# Side-chain changes in a nanobody against a PemK/MazF family toxin

The target is a type II toxin-antitoxin system PemK/MazF family toxin from Sphingomonadales.

Target sequence: MIDLRRGDVVFYGERGEFTGKLRPGVIVQRESTLADSPSITVCGITSFSMPTHAARVALSPSPENGLEEQSFAMIDKIASISRSRVRRVFGHLNPDEINAIDRALRSWLQL

Starting nanobody, numbered sequentially along the chain: EVQLVESGGGVVQPGGSLRLSCVASRITYRLIQMAWYRQTPGNQRDWLATILLDGYTEYADSVKGRFTVSRDNAKNTVYLQMNSLRPEDTALYYCRDDMAEYWGQGTLVTVSS

The predicted pose of the binder on its target:
Amino acid sequence: MIDLRRGDVVFYGERGEFTGKLRPGVIVQRESTLADSPSITVCGITSFSMPTHAARVALSPSPENGLEEQSFAMIDKIASISRSRVRRVFGHLNPDEINAIDRALRSWLQL
Amino acid sequence: EVQLVESGGGVVQPGGSLRLSCVASRITYRLIQMAWYRQTPGNQRDWLATILLDGYTEYADSVKGRFTVSRDNAKNTVYLQMNSLRPEDTALYYCRDDMAEYWGQGTLVTVSS
């Protein structure tokens, strides 16, 4: 059982039978629910630069977040995935990165 | 424009072993997720194994325990050690950069008595 936290940078599998392809994402679910939730809410991470895309939060590489190149959290690509699809915790965002994602989520979702 | 070149394929008897190599060149980024696939004529490419930059691995059930994927990050090289080979392992073997979705050209493995 993988111990999960809000702001973890994870690799997760595709829906259905695992086909070997893992995708990067960041956990954005309320921390207090993560220990027991059968579902994990993530935003996808991409390395493709789209500087005019309003729903992108820049994540610079760091030893803590585990990213190896300039990346972006895709705030418009929110997914609820089964816990078993989370295969590896690769890093963790720092508080400034988490706060930026929080602001972007509030804006995108009009909260 | 990454270029992936597989090598190490050949003809081997059942029960034998081979080690495949995949050398990546023209890299402007880190190879975060690399994978091995194989293909028989008339069929789709089957996933075999995945390796992440930090050494984390996943295997298809059909090869788990017989195949081992590894990597040398300093050489931008990924390996597939294949043991206890069977005739049904005969295929064209490909490495792939799963993040960038680039395929190698493949190396042929033939397992026959």
């Amino acid at each position: 059982m993988i111990d999960l936290r809000r702001g973890d940078v994870v690799f997760y599998g595709e829906r259905g039978e695992f086909t070997g392809k893992l995708r990067p994402g960041v956990i954005v679910q309320r921390e207090s629910t993560l220990a027991d939730s059968p579902s994990i809410t993530v935003c996808g991470i991409t390395s493709f630069s789209m500087p005019t895309h309003a729903a992108r939060v820049a994540l610079s590489p760091s030893p803590e977040n585990g990213l190896e190149e300039q990346s972006f959290a895709m705030i418009d690509k929110i997914a609820s995935i089964s816990r078993s699809r989370v295969r590896r915790v690769f890093g963790h965002l720092n508080p400034d990165e988490i706060n930026a994602i929080d602001r972007a989520l509030r804006s995108w979702l009009q909260l | 424009e990454v270029q992936l070149v597989e090598s190490g394929g050949g003809v081997v008897q059942p029960g034998g072993s081979l080690r495949l190599s995949c050398v990546a060149s023209r890299i402007t980024y880190r190879l975060i997720q690399m994978a091995w696939y194989r293909q028989t004529p008339g069929n789709q490419r089957d996933w075999l194994a995945t390796i992440l930059l930090d050494g984390y691995t996943e295997y298809a059930d059909s090869v788990k325990g017989r195949f081992t994927v590894s990597r040398d990050n300093a050489k931008n090289t990924v390996y597939l050690q294949m043991n206890s080979l069977r005739p049904e392992d005969t295929a064209l073997y490909y490495c792939r950069d799963d993040m960038a979705e680039y395929w190698g050209q493949g190396t042929l493995v033939t397992v026959s008595s």

Every structure and every effect on binding described here comes from computation, not experiment.

Variant 1. With M99R in place, the binder is predicted to underperform the baseline, here the starting design. Met99 in CDR3 rests against the target's Pro24, whereas arginine forms a salt bridge with target Glu69. Binder Leu52 and Asp54 also lose some packing, so the new charge pair apparently does not repay what is given up.

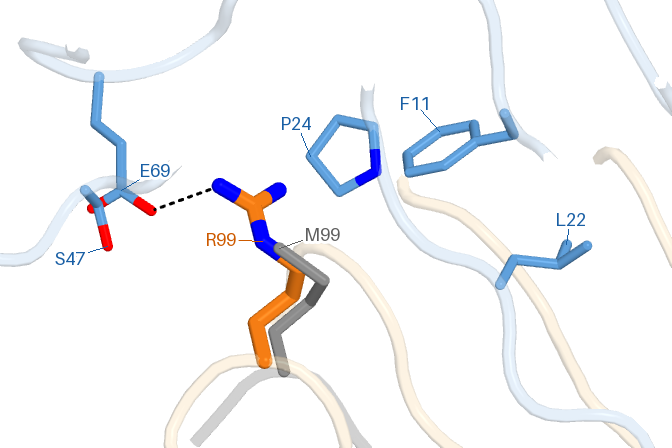
M99R near target Pro24 and Glu69, with the old side chain in gray, the new one in orange and target residues in blue. Throughout, dashed lines are the polar contacts of just the one model drawn; the discussion ignores those that don't recur across predictions.

Variant 2. The change is I32F, and predicted affinity drops far below the baseline. Ile32 in CDR1 lies against the target's Phe11 and Glu68. With phenylalanine the binder has no reliable placement, perhaps because the rigid ring is too bulky for this spot.

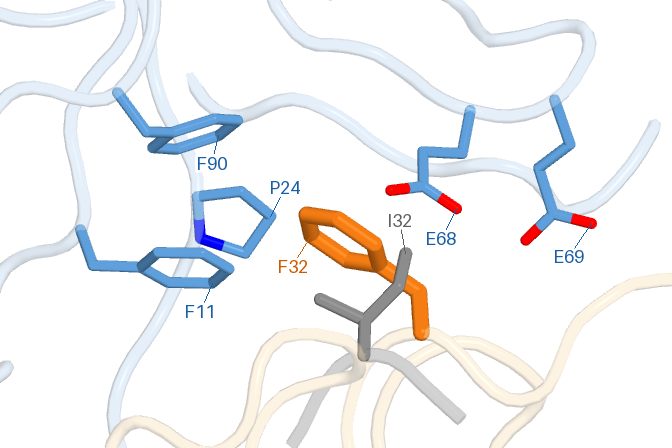
I32F with target Phe11, Glu68 and Phe90.

Variant 3. What Y29L produces is much weaker predicted binding. Tyr29 in CDR1 only grazes the target's Glu69, yet replacing it leaves the binding geometry uncertain. So light a contact does not explain so large a loss.

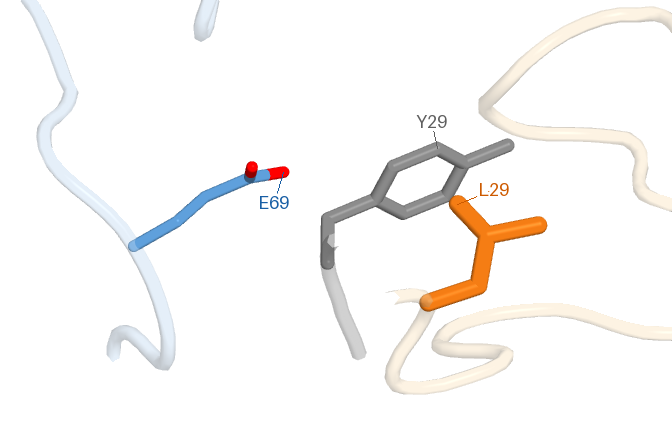
Y29L laid onto the earlier design's pose, beside target Glu69.

Variant 4. With L52I, the computed affinity falls steeply. Leu52 in CDR2 nestles among the target's Phe11, Leu22, Arg88 and Phe90, and its isomer yields no convincing complex. Isoleucine is similarly hydrophobic but branches closer to the backbone, which suggests that shape matters here.

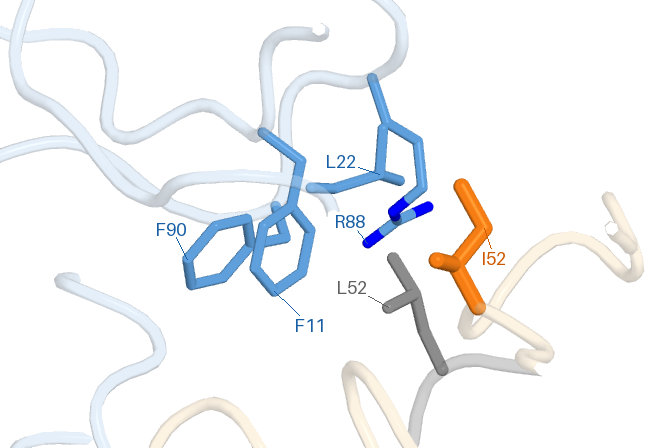
L52I among target Phe11, Leu22, Arg88 and Phe90.

Variant 5. The variant combining Y29L and E58P looks, as modelled, like a far worse binder than the baseline. Glu58 in CDR2 touches the target's Phe18 and forms a salt bridge with its Arg87. Proline removes that charge and constrains the backbone, and no clear docking emerges. Y29L is already damaging alone, so the proline's share is unknown.

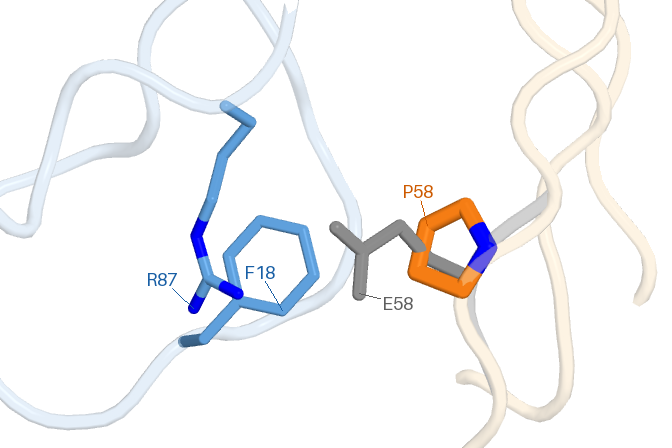
E58P laid onto the earlier design's pose, with target Phe18 and Arg87.

Variant 6. The pair I32L and A100S is worth a look, because it improves predicted binding. Leu32 keeps contact with the target's Phe11 and trades Glu68 for Phe90, a more natural partner for a hydrocarbon side chain. In CDR3, Ser100 brushes target Ser47 and Glu69, where alanine has no lasting contact. The whole binder shifts: its Tyr29 settles against target Glu69, while its Thr50 and Tyr56 lose hydrogen bonds to the target backbone. Neither change can be credited alone, and both enter the baseline.

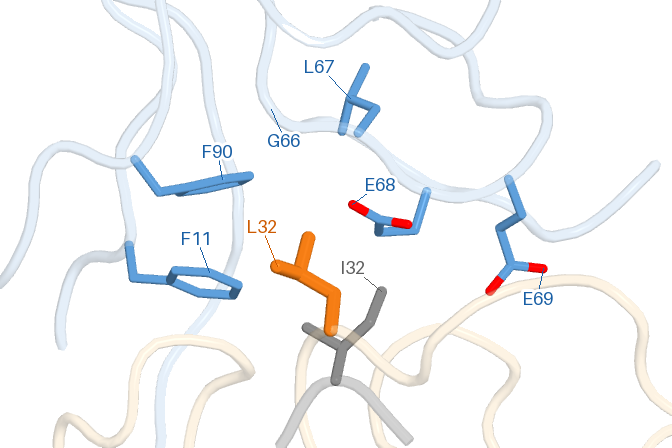
I32L with target Phe11, Leu67, Glu68 and Phe90.

Variant 7. With Q33L in place, the binder is predicted to outperform the baseline. Gln33 in CDR1 touches the target's Phe11 and hydrogen-bonds to the backbone of its Leu22. Leucine gives up that bond and packs against both residues. Binder Leu32 also reaches target Leu67, binder Thr50 meets target Leu22, and binder Tyr29 gains a hydrogen bond to target Glu69. Well-fitted nonpolar packing seems worth more here than the lost bond. Q33L is carried forward.

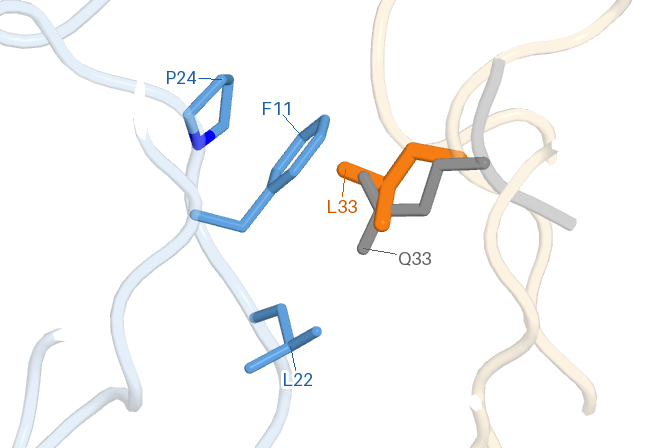
Q33L with target Phe11, Leu22 and Pro24.

Variant 8. The changes are L53N and D97Y, and predicted affinity decreases greatly. Leu53 in CDR2 leans on the target's Glu68, while Asp97 in CDR3 sits near the like-charged target Glu69. Removing that repulsion sounds helpful, but the resulting binder cannot be placed with confidence. Lost leucine packing, the bulk of tyrosine or both could be responsible.

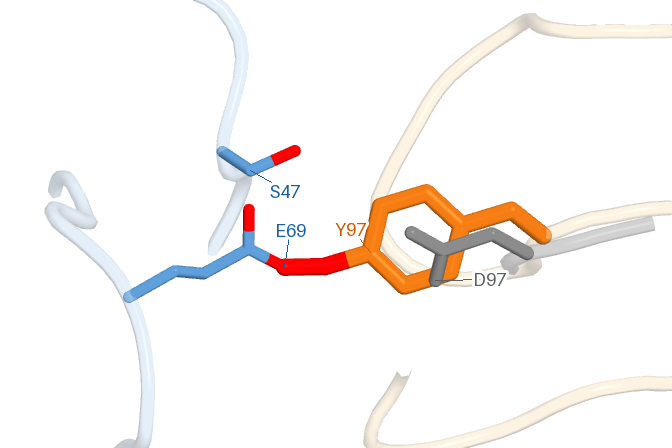
D97Y with target Ser47 and Glu69.

Variant 9. What D54L produces is much weaker modelled binding. Asp54 in CDR2 forms a salt bridge with the target's Arg88 and touches its Phe90, whereas leucine finds no stable partner. Binder Leu52 and Tyr56 also lose their packing against target Arg88 and Arg87, respectively. The aspartate probably helps hold this loop against the arginines.

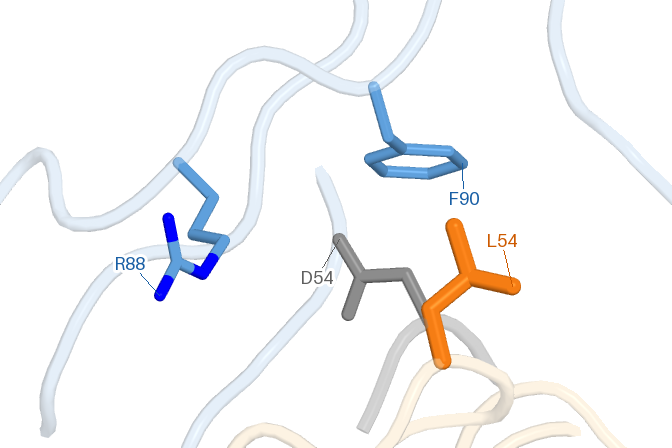
D54L with target Arg88 and Phe90.

Variant 10. With S100T, the predicted affinity stays about where it is. Both side chains only skim the target's Ser47, Phe48 and Glu69, so the added methyl group seems to have little to act on. The baseline keeps serine.

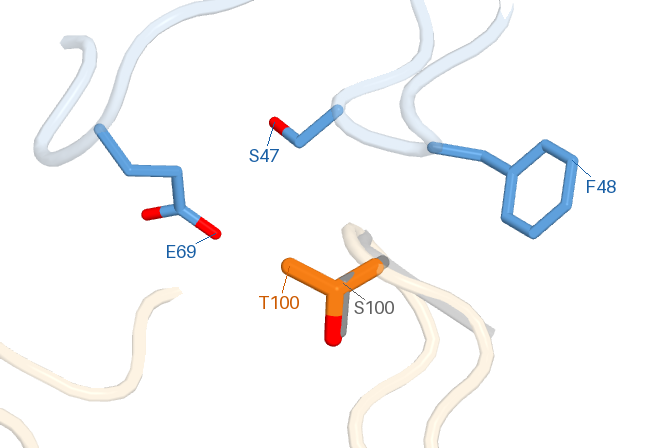
S100T with target Ser47, Phe48 and Glu69.

Variant 11. In the prediction, the E101I variant looks like a worse binder than the baseline. Glu101 in CDR3 makes glancing contact with the target's Thr46 and Phe48. Isoleucine packs against Phe48, and binder Leu32 and Met99 gain contacts too. These gains leave the decline unexplained, a reminder that more contact need not mean a better design.

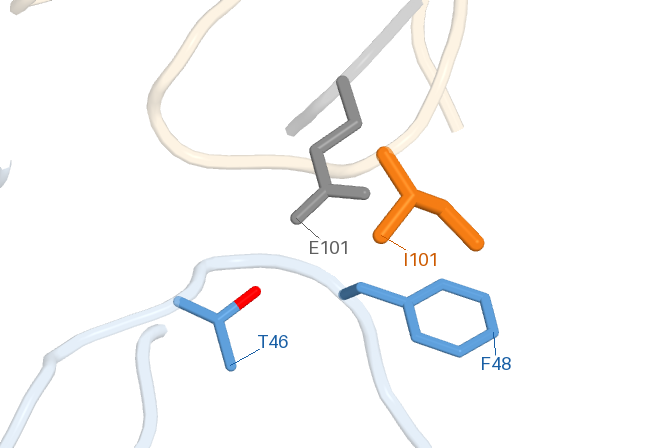
E101I with target Thr46 and Phe48.

Variant 12. L33F is worth a look, because it severely impairs predicted binding. Binder Leu33 fits against the target's Phe11 and Leu22, but phenylalanine gives no dependable bound arrangement. Since the side chain stays nonpolar, its size or shape is the likely problem.

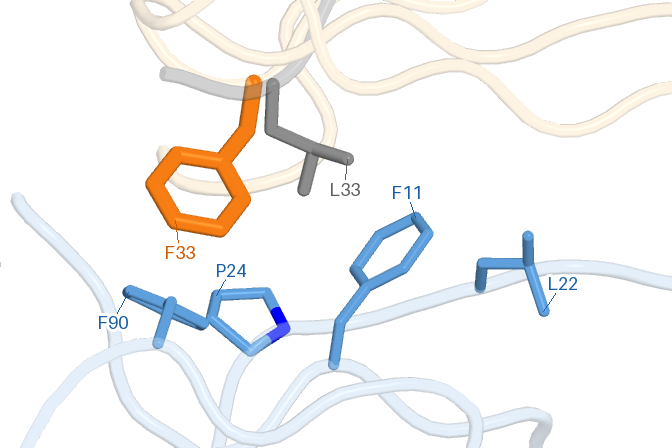
L33F with target Phe11, Leu22, Pro24 and Phe90.

Variant 13. With L33Y in place, the binder is expected to fall far short of the baseline. Leucine's packing against target Phe11 and Leu22 again gives way to an ill-defined complex. An aromatic ring seems to fit poorly here, with or without a hydroxyl.

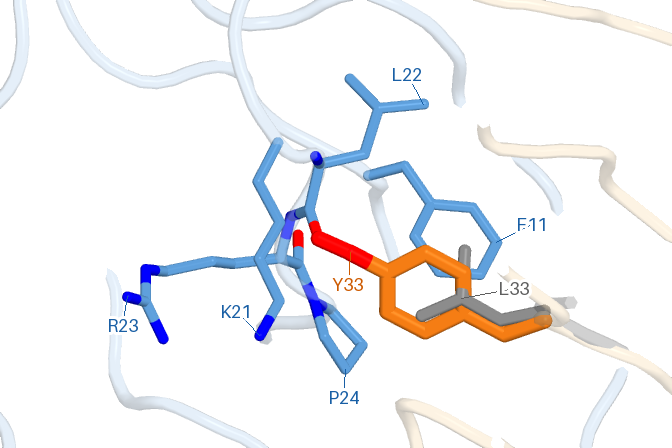
L33Y with target Phe11, Lys21, Leu22 and Arg23.

Variant 14. The change is L33N, and computed affinity decreases sharply. Asparagine is close to leucine in size, but its polar amide is a poor match for target Phe11 and Leu22, and the binder's position becomes uncertain. Together with glutamine and the aromatics, this suggests that the site needs both moderate size and nonpolar character.

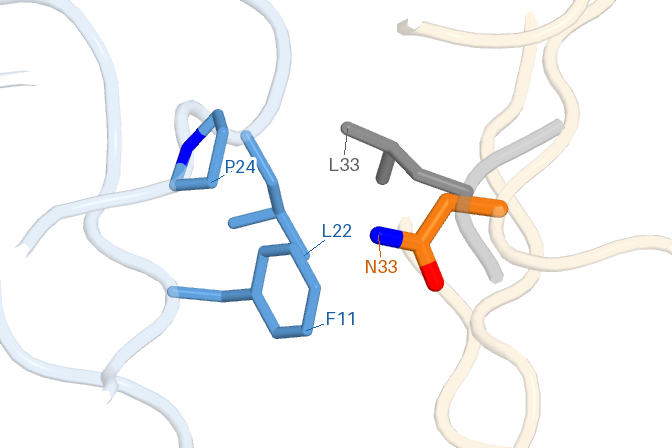
L33N laid onto the earlier design's pose, with target Phe11, Leu22 and Pro24.

Variant 15. What Y29I and E58L produce together is far weaker predicted binding. In the baseline, binder Tyr29 hydrogen-bonds to target Glu69, while binder Glu58 touches target Leu22 and pairs with target Arg87. Hydrocarbon side chains can supply neither polar interaction, and no trustworthy complex results. The two effects cannot be separated.

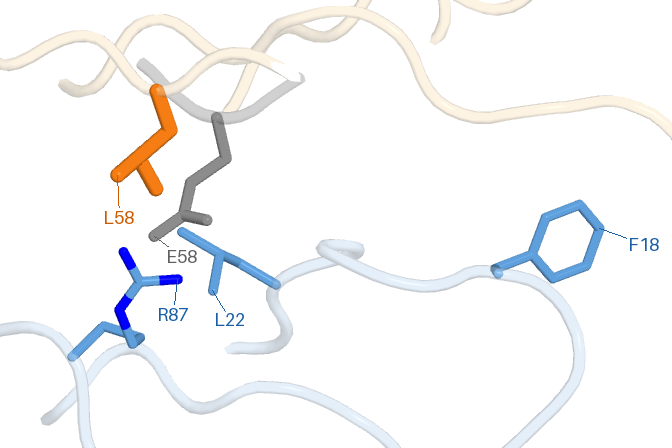
E58L with target Phe18, Leu22 and Arg87.

Variant 16. With L53F and Y56F, the modelled affinity falls. Binder position 53 leaves the target's Glu68 and only just reaches its Phe90. Phe56, also in CDR2, keeps tyrosine's contacts with target Leu22, Arg87 and Arg88. Elsewhere, binder Leu32 loses target Phe11 and Leu67. The contacts hint that L53F is the more disruptive change, but neither is tested alone.

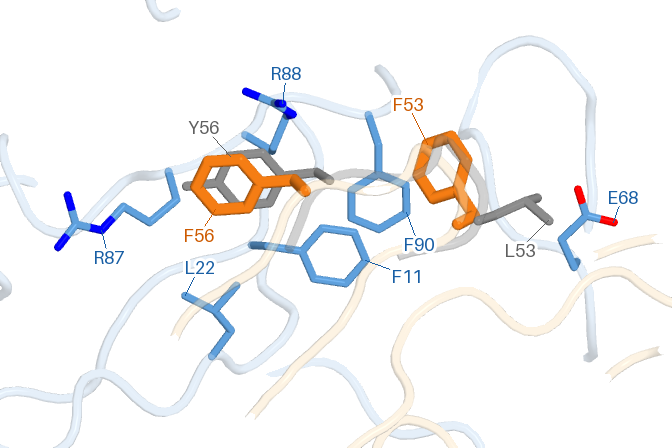
Y56F and L53F with target Leu22, Glu68, Arg87, Arg88 and Phe90.

Variant 17. As predicted, the S100R variant looks like neither a better nor a worse binder than the baseline. Arginine replaces serine's light contacts with packing and a salt bridge to target Glu69. However, binder Tyr29 loses its hydrogen bond to that glutamate, and binder Asp54 loses contact with target Phe90. Gains and losses may cancel, and serine stays.

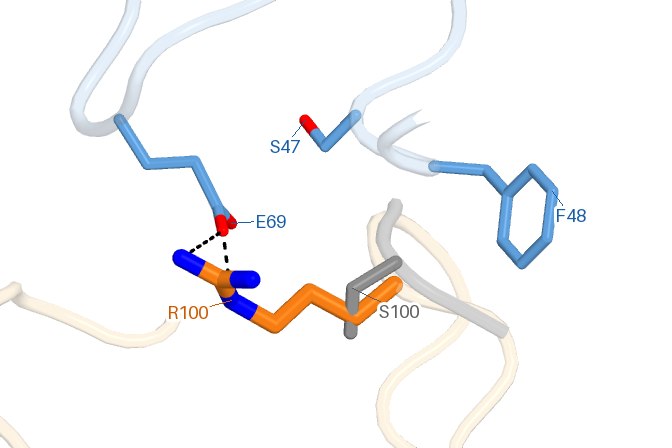
S100R with target Ser47, Phe48 and Glu69.

The best design carries I32L, Q33L and A100S. It is predicted to bind far better than the start, with a confidently modelled interface.

Final sequence: EVQLVESGGGVVQPGGSLRLSCVASRITYRLLLMAWYRQTPGNQRDWLATILLDGYTEYADSVKGRFTVSRDNAKNTVYLQMNSLRPEDTALYYCRDDMSEYWGQGTLVTVSS

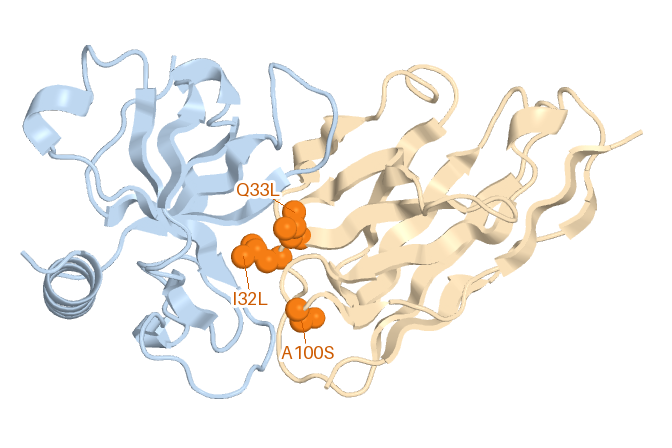
The final complex, with the target in pale blue, the binder in pale orange and side chains that differ from the start as orange spheres.

The predictions favor a binder that covers the target's hydrophobic patch of Phe11, Leu22 and Phe90 with leucines at positions 32, 33 and 52. Fit appears to matter as much as hydrophobicity: phenylalanine at 32, an aromatic ring or asparagine at 33, and even isoleucine at 52 all fare much worse.

Around that patch, they favor complementary polar groups. Binder Asp54 pairs with target Arg88 and has the clearest support. The model also pairs binder Glu58 with target Arg87, binder Arg30 with target Glu68, and binder Tyr29 with target Glu69, although no variant isolates those bonds. Binder Leu53, Tyr56 and Met99 add packing, as do framework Tyr37 and Trp47 against target Lys21.

Binder position 100 tolerates serine, threonine or arginine, while 101 does better as glutamate than as isoleucine. Overall, the predictions argue against enlarging the central leucines, making the surrounding acidic residues hydrophobic, or giving up existing contacts for a salt bridge to target Glu69.